# Nanobody designs against an ArsC/Spx/MgsR family protein from Lactococcus petauri

The nanobody covered a surface near the N-terminus of its target, an ArsC/Spx/MgsR family protein from Lactococcus petauri. This surface comprised one face of a helix, the neighboring strands and the loops beside them. Nothing here was measured in an assay: all structures and binding outcomes were computed predictions.

Target sequence: MIKIYYRRQCHSSKQAIQWLKKHEIPFELITINKLPKEELLRLLPLTDRGFNTFLRRPGKDGGDIQFLTTKLMGLKYNDAVEFLHKTPQLLKTPLIVEEDKFFIGYNNEEIRQFIPSVQRQRKLW

Starting nanobody: QVQLQESGGGLVQAGGSLRLSCAVSGITFSDADMYWYRQAPGKQRELVAIIFDDGTDAYADSAKGRFTISRDNTKNTVYLQMDNLKPEDTAVYYCNAEYQGGDYWGQGTQVTVSS

In silico complex, binder last:
Amino acid sequence: MIKIYYRRQCHSSKQAIQWLKKHEIPFELITINKLPKEELLRLLPLTDRGFNTFLRRPGKDGGDIQFLTTKLMGLKYNDAVEFLHKTPQLLKTPLIVEEDKFFIGYNNEEIRQFIPSVQRQRKLW
Amino acid sequence: QVQLQESGGGLVQAGGSLRLSCAVSGITFSDADMYWYRQAPGKQRELVAIIFDDGTDAYADSAKGRFTISRDNTKNTVYLQMDNLKPEDTAVYYCNAEYQGGDYWGQGTQVTVSS
Repeated sequence: MIKIYYRRQCHSSKQAIQWLKKHEIPFELITINKLPKEELLRLLPLTDRGFNTFLRRPGKDGGDIQFLTTKLMGLKYNDAVEFLHKTPQLLKTPLIVEEDKFFIGYNNEEIRQFIPSVQRQRKLW
Repeated sequence: QVQLQESGGGLVQAGGSLRLSCAVSGITFSDADMYWYRQAPGKQRELVAIIFDDGTDAYADSAKGRFTISRDNTKNTVYLQMDNLKPEDTAVYYCNAEYQGGDYWGQGTQVTVSS
């Protein structure tokens, strides 16, 4: 079952939800503030960039995201995971997860990895 | 002036059905993304369902298979059909509109499901 962790007023989240519905791909819709700590712990080792894979880019103007990201980067691993779990505004959305596959954001090519194998074979790009 | 007015709440027995309505004024409704949220006493407000401006819908896990969101752009109204209601569905249900970066909320309608 595909899980999509989304945020309100996030255009990429809207695009991903619309794409999944258009392709008739079932998914579980979850707000980003309900991302389990265990899911973070499971996903972090699957990327070489660690926390940076999951973090929103600080705005050019700075603000709360930049301040909170700086605090996060000063923490030891387990404390950083706990901090990120409690501070979901730092997380980039959408986070799309199926077993060992995941993707963050909306990308027309990368989101295709969630098309079932039978459906991909029929389209024969 | 943007107004969202919910209606259709009430008391219902478990297993029963209710249809919530939310009438919207003060925006171009066909361009708005519409949401239903709910809040039980002592709990955080939680998403129930989304219907985007293009009619695409999505549901929270707790609502999937039992609730249906819909919209009628000629009446500027979004609906939530709630079937097979459970006591756990007891909450105040809120209509919410996202329009041109704005975030607008109704006052809520009480839904109470008795066992």

Numbering runs sequentially along each chain, without an antibody scheme. The target presented Lys14, Ile17, Gln18 and Lys21 on the helix, Tyr6, Glu28 and Leu29 on strands, and Arg8, Gln9 and Phe27 in loops. Every substitution was made in the nanobody, and each design was compared with its parent, the best design up to that point.

## 1. Asp57 to Gly

Changing Asp57 to Gly in CDR2 left the prediction about level with the starting design. The aspartate had formed a salt bridge with target Lys21, which glycine hardly reached, and binder Leu47 also lost its packing on target Leu29. The bridge therefore seemed dispensable in this setting. The parent was kept.

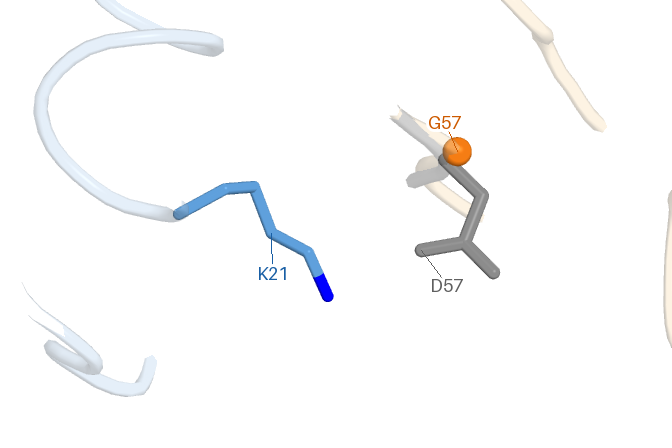
Asp57 to Gly beside target Lys21, with the old side chain in gray, the new in orange and target residues in blue. Dashes in these pictures mark polar contacts in a single prediction; a bond that most other predictions lack is treated as absent in the text.

## 2. Phe52 to Tyr, Tyr59 to Phe, Asp103 to Asn

Phe52 to Tyr and Tyr59 to Phe in CDR2, with Asp103 to Asn in CDR3, were strongly disfavored by the calculation. No reliable pose emerged. In the parent, Phe52 lay against target Lys14, Ile17 and Gln18, Tyr59 grazed target Leu29, and Asp103 paired with target Arg8. An added hydroxyl against the helix or the missing charge could have been responsible, but the design could not separate them.

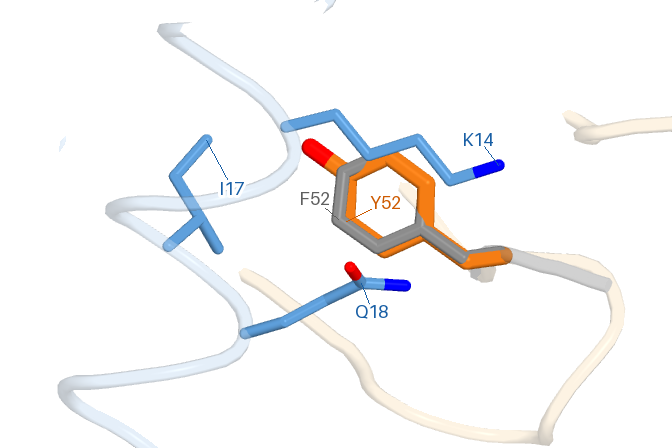
Phe52 to Tyr, laid onto the parent's pose, with target Lys14, Ile17 and Gln18.

## 3. Phe52 to Leu

With Phe52 to Leu alone, the design scored below its parent, and its placement on the target was uncertain. Leucine is hydrophobic but lacks the broad, flat ring that had covered target Ile17 and the aliphatic parts of Lys14 and Gln18. Hydrophobicity alone was apparently insufficient there.

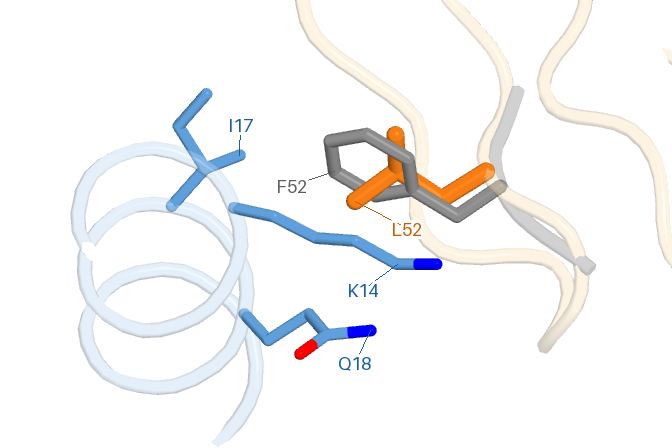
Phe52 to Leu with target Lys14, Ile17 and Gln18.

## 4. Ile50 to Thr

Ile50 to Thr, in CDR2, came out far behind in the prediction and gave no dependable pose. Isoleucine had rested on target Tyr6 and Leu29. Threonine branches in the same way but is smaller and carries a hydroxyl, which probably suited this nonpolar patch poorly.

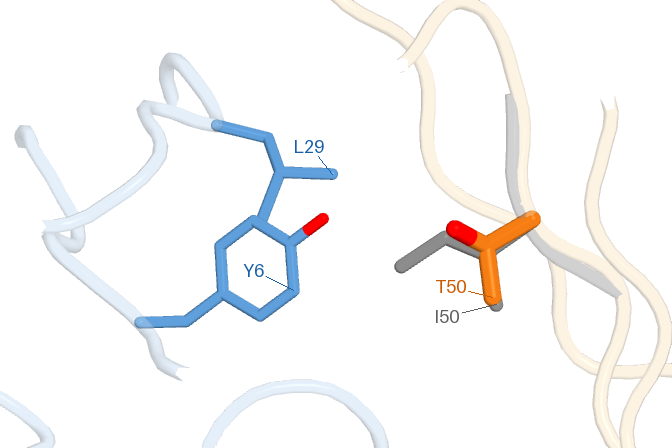
Ile50 to Thr, laid onto the parent's pose, with target Tyr6 and Leu29.

## 5. Ile50 to Leu

The substitution Ile50 to Leu outperformed the starting design in silico. Leucine still packed against target Leu29 but lost the contact with target Tyr6, so the contacts did not explain the gain. It preserved the size and nonpolar character of isoleucine, and its different branching may have fitted better. This design became the parent.

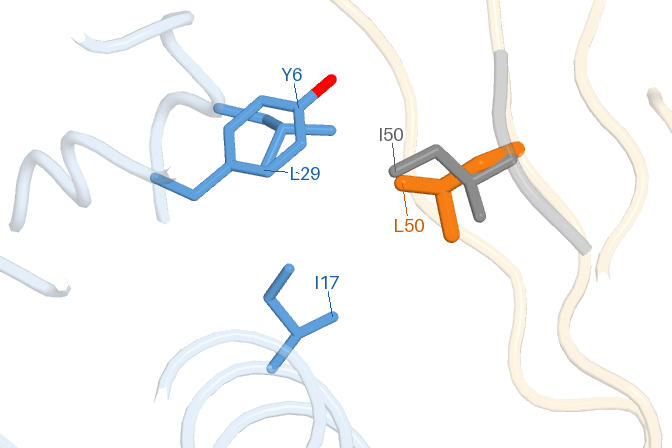
Ile50 to Leu with target Tyr6, Ile17 and Leu29.

## 6. Tyr59 to Phe

Tyr59 to Phe made no appreciable difference to predicted binding. Either ring only brushed target Leu29, suggesting that the hydroxyl had little role at the interface. The parent stayed the same.

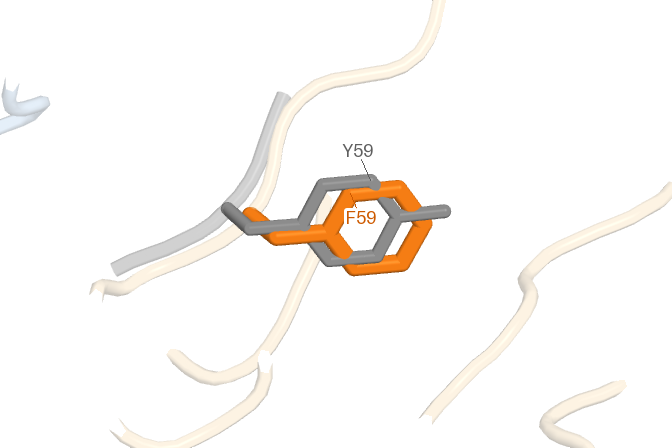
Tyr59 to Phe, with no target residue near enough to be drawn.

## 7. Tyr35 to Asn

In CDR1, Tyr35 to Asn was predicted to boost binding greatly. Neither side chain made more than slight contact with target Arg8, and the gains appeared elsewhere. Binder Leu50 now packed on target Tyr6, binder Glu98 packed on target Arg8, and the backbone of binder Gly102 hydrogen-bonded to target Gln9. Removing the bulky ring may have let these neighbors settle closer. Asn35 was carried forward with Leu50.

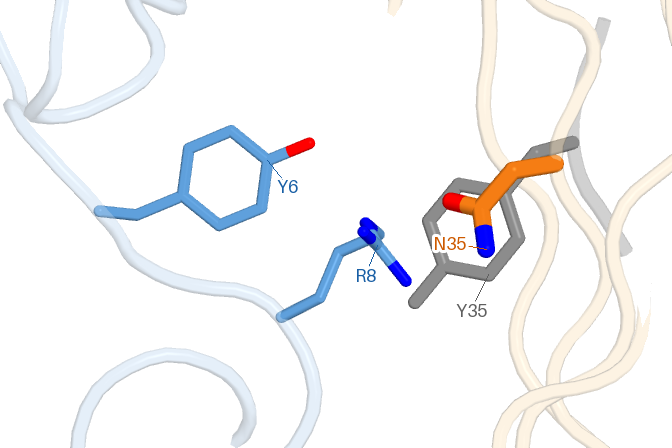
Tyr35 to Asn with target Tyr6 and Arg8.

## 8. Asp57 to Tyr

The calculation heavily disfavored Asp57 to Tyr, for which it found no convincing pose. The parent's Asp57 held target Lys21 through a salt bridge and a backbone hydrogen bond. Since glycine had been tolerated in an earlier parent, the bulk of tyrosine was a likelier cause than the lost charge alone.

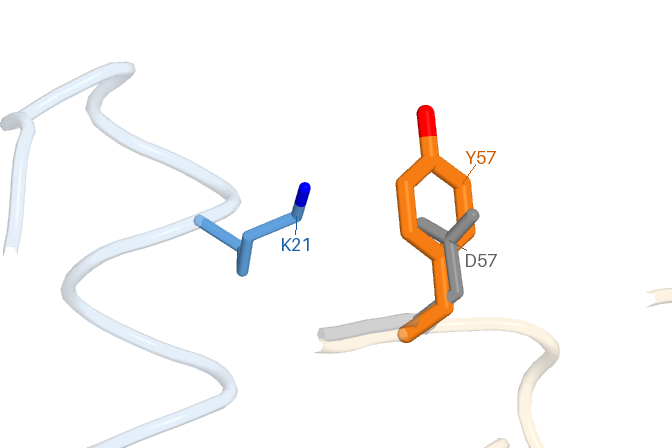
Asp57 to Tyr, laid onto the parent's pose, with target Lys21.

## 9. Glu98 to Asp

Shortening a CDR3 side chain, Glu98 to Asp, gave a design that scored about even with its parent. Both residues packed on target Arg8 and Gln9. Aspartate added a salt bridge to Arg8 and hydrogen-bonded to Gln9, where glutamate had bonded to the backbone. Binder Gly101 lost its own bond to Gln9, perhaps offsetting the gain. The substitution was not kept at this step.

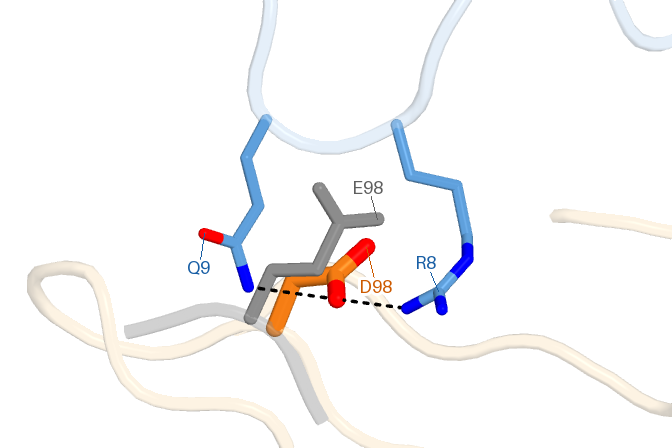
Glu98 to Asp with target Arg8 and Gln9.

## 10. Asp33 to Asn

Asp33 to Asn, in CDR1, underperformed badly in silico, leaving the pose unresolved. Aspartate had packed against target Lys14 and formed a salt bridge with it. Asparagine has nearly the same shape but is neutral, which pointed to the negative charge as the important feature.

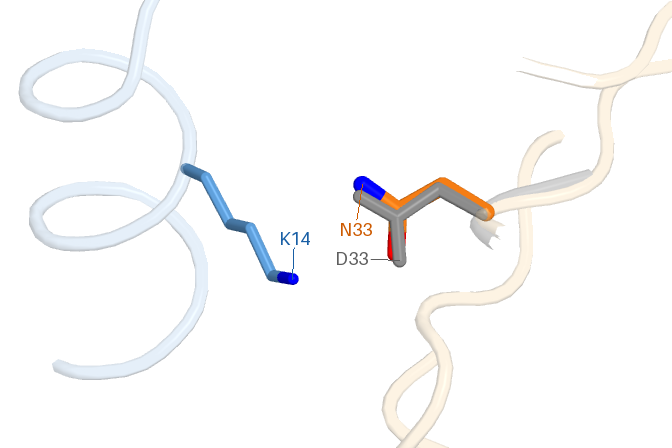
Asp33 to Asn, laid onto the parent's pose, with target Lys14.

## 11. Phe52 to Gln

Phe52 to Gln scored far below the parent, and the complex could not be modelled with confidence. A flexible, polar amide was presumably a poor replacement for the ring that had lain across target Lys14, Ile17 and Gln18.

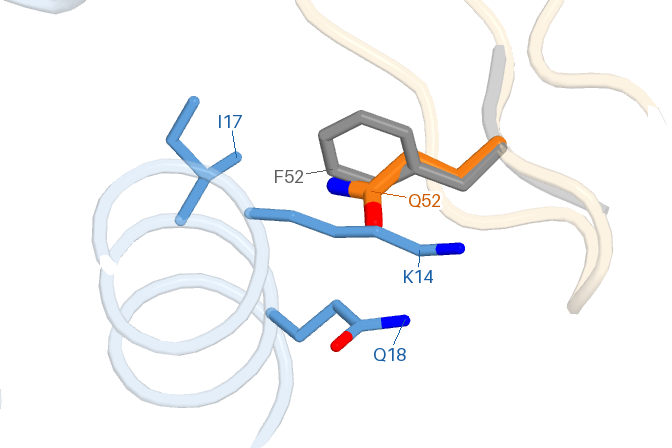
Phe52 to Gln, laid onto the parent's pose, with target Lys14, Ile17 and Gln18.

## 12. Phe52 to Leu

Repeated in the parent carrying Asn35 and Leu50, Phe52 to Leu was predicted to diminish binding sharply. This time a pose was available. Leucine still touched target Lys14 and Gln18 but no longer packed on Ile17, suggesting that phenylalanine's reach to this hydrophobic residue was part of its value.

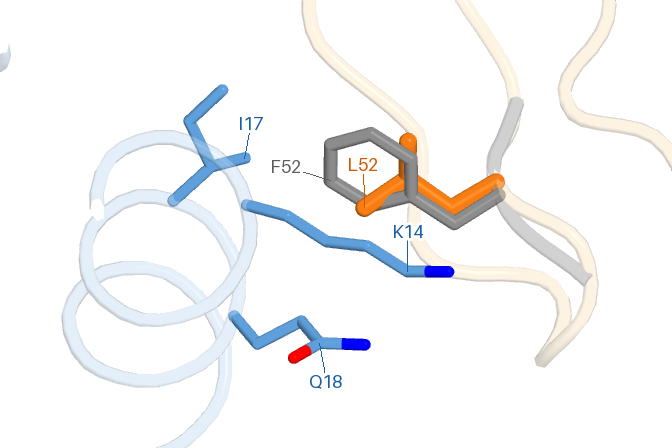
Phe52 to Leu with target Lys14, Ile17 and Gln18.

## 13. Asp103 to Ile

Asp103 to Ile came out behind in the prediction. The salt bridge with target Arg8 gave way to packing against target Gln9. A nonpolar contact with a polar residue apparently did not repay the lost charge pair, and the parent was retained.

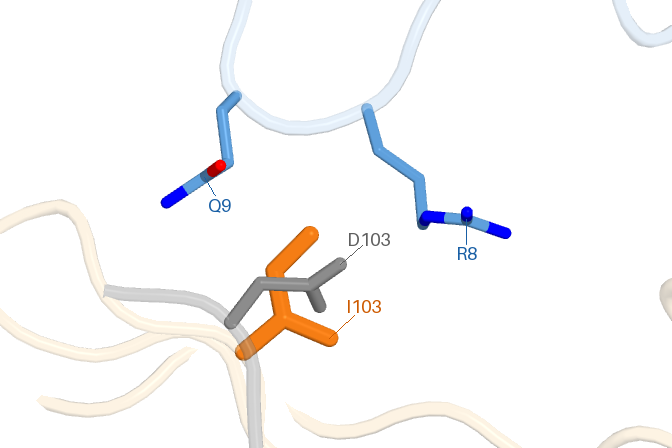
Asp103 to Ile with target Arg8 and Gln9.

## 14. Tyr59 to Phe, Asn96 to Thr, Glu98 to Asp

The combination of Tyr59 to Phe in CDR2 with Asn96 to Thr and Glu98 to Asp in CDR3 was favored by the calculation. Thr96 hydrogen-bonded to target Arg8, which Asn96 had only skimmed in the parent. Asp98 formed a salt bridge with Arg8 and kept the packing on Arg8 and Gln9, though not the bond to the Gln9 backbone. Binder Tyr37 lost its hydrogen bond to Arg8, and Phe59 remained peripheral.

Phe59 and Asp98 had each been neutral alone, but Thr96 was never tested separately, so the gain could have come from it or from the combination. All three entered the new parent.

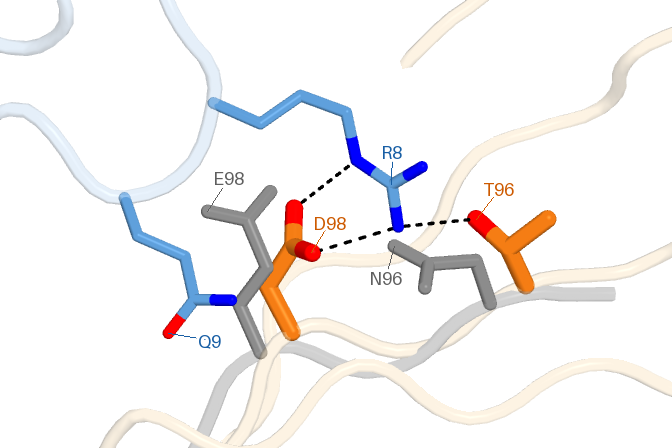
Glu98 to Asp and Asn96 to Thr with target Arg8 and Gln9.

## 15. Phe59 to Met, Gly101 to Ser, Gly102 to Asn

Phe59 to Met, together with Gly101 to Ser and Gly102 to Asn in CDR3, came out roughly level in the prediction. Met59, like phenylalanine, scarcely met target Leu29. Ser101 lost glycine's backbone hydrogen bond to target Gln9, while Asn102 preserved the one at its position. Binder Asp98 gained a bond to Gln9, and binder Asp103 lost its salt bridge with target Arg8. These exchanges seemed to balance, and none was adopted.

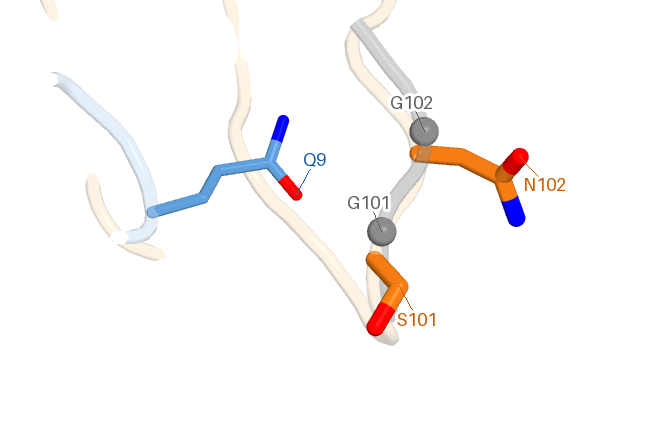
Gly102 to Asn and Gly101 to Ser with target Gln9.

## 16. Phe52 to Ser, Ala58 to Leu, Phe59 to Pro

Three CDR2 substitutions, Phe52 to Ser, Ala58 to Leu and Phe59 to Pro, together fell far behind in the prediction, with no trustworthy pose. Serine removed the ring from the target helix, leucine added bulk where alanine had packed on target Phe27, and proline constrained the backbone near target Leu29. Earlier results made the loss of Phe52 a plausible cause, though it was not isolated here.

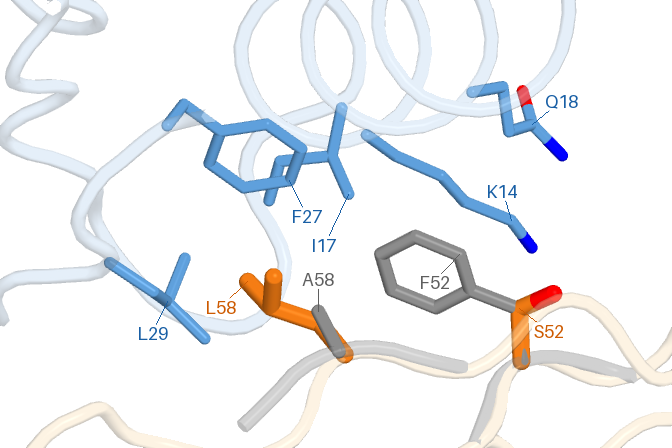
Ala58 to Leu and Phe52 to Ser, laid onto the parent's pose, with target Lys14, Ile17, Gln18, Phe27 and Leu29.

## 17. Leu50 to Ile, Phe52 to Leu, Asp98 to Glu

A design with Leu50 to Ile, Phe52 to Leu and Asp98 to Glu underperformed by a wide margin in silico. Its pose was unreliable. The substitutions altered the residues facing target Tyr6 and Leu29, the helix, and Arg8 and Gln9, respectively. Leu52 had already fared poorly alone and Ile50 had trailed Leu50, so both may have contributed.

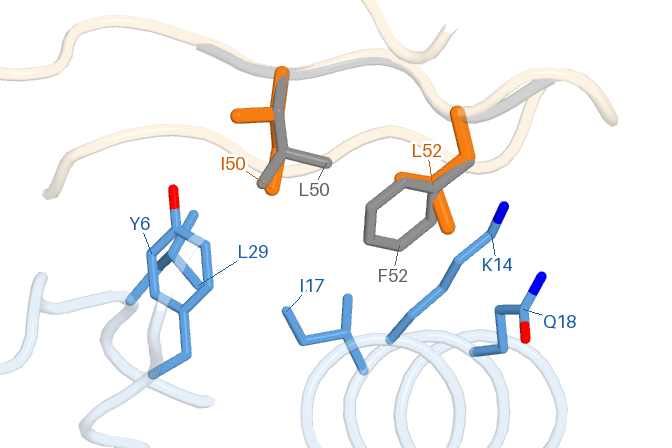
Phe52 to Leu and Leu50 to Ile, laid onto the parent's pose, with target Tyr6, Lys14, Ile17, Gln18 and Leu29.

## 18. Gly102 to Asn

On its own, Gly102 to Asn left predicted binding essentially unchanged. The hydrogen bond to target Gln9 survived, as a backbone interaction can when the side chain changes. Binder Thr96 gained packing on target Arg8, while binder Asp103 lost its salt bridge there. With Thr96 and Asp98 present, that bridge may have mattered less than in design 13. The parent stood.

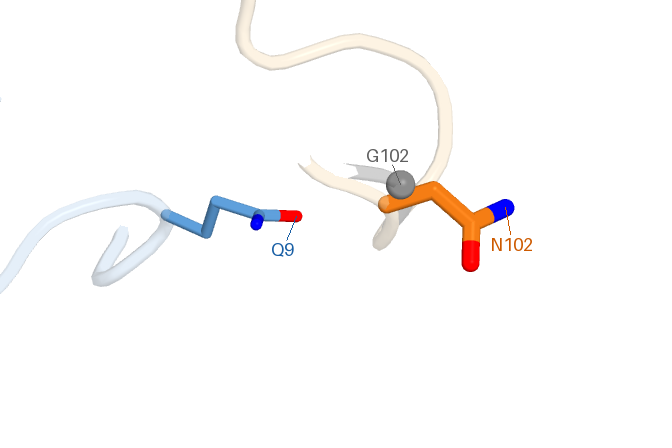
Gly102 to Asn with target Gln9.

## 19. Leu50 to Phe, Asp57 to Tyr, Phe59 to Gly

Leu50 to Phe, Asp57 to Tyr and Phe59 to Gly were jointly predicted to diminish binding severely. The nanobody adopted a different pose. Phe50 packed on target Phe67, Thr70 and Lys71 instead of Tyr6 and Leu29, Tyr57 made no stable contact, and Gly59 only grazed target Phe67. The larger side chains may not have fitted the original site, and Tyr57 had already been costly alone.

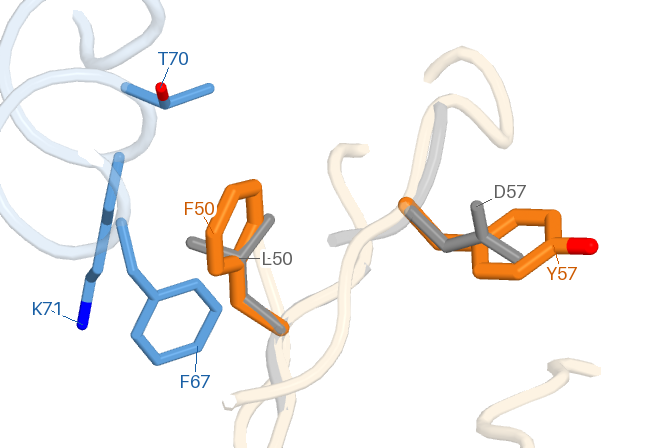
Leu50 to Phe and Asp57 to Tyr, with the old binder laid onto the new pose, beside target Phe67, Thr70 and Lys71.

## The final design and what the target wanted

Design 14 was the best overall. It scored far above the starting nanobody, with a confidently modelled interface, and carried Tyr35 to Asn, Ile50 to Leu, Tyr59 to Phe, Asn96 to Thr and Glu98 to Asp.

Final nanobody: QVQLQESGGGLVQAGGSLRLSCAVSGITFSDADMNWYRQAPGKQRELVALIFDDGTDAFADSAKGRFTISRDNTKNTVYLQMDNLKPEDTAVYYCTADYQGGDYWGQGTQVTVSS

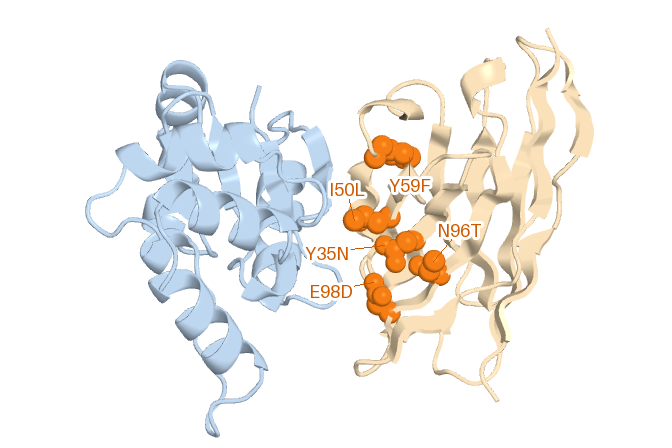
The final complex, with the target in pale blue, the binder in pale orange and side chains that differ from the start as orange spheres.

The predictions favored a hydrophobic center bordered by acidic and polar groups. At the center, binder position 52 was best as phenylalanine, spanning target Lys14, Ile17 and Gln18, and position 50 as leucine, against target Tyr6 and Leu29. At the border, target Lys14 called for a negative charge at binder position 33. Target Arg8 was well served by binder Thr96, Asp98 and Asp103, while target Gln9 bonded to the CDR3 backbone. Asparagine was much preferred to tyrosine at binder position 35, whereas positions 59 and 102 tolerated the single substitutions tried.

The calculations argued against leucine or glutamine in place of the binder's Phe52, a small polar residue at 50, a neutral amide at 33, a bulky ring at 57 and isoleucine at 103.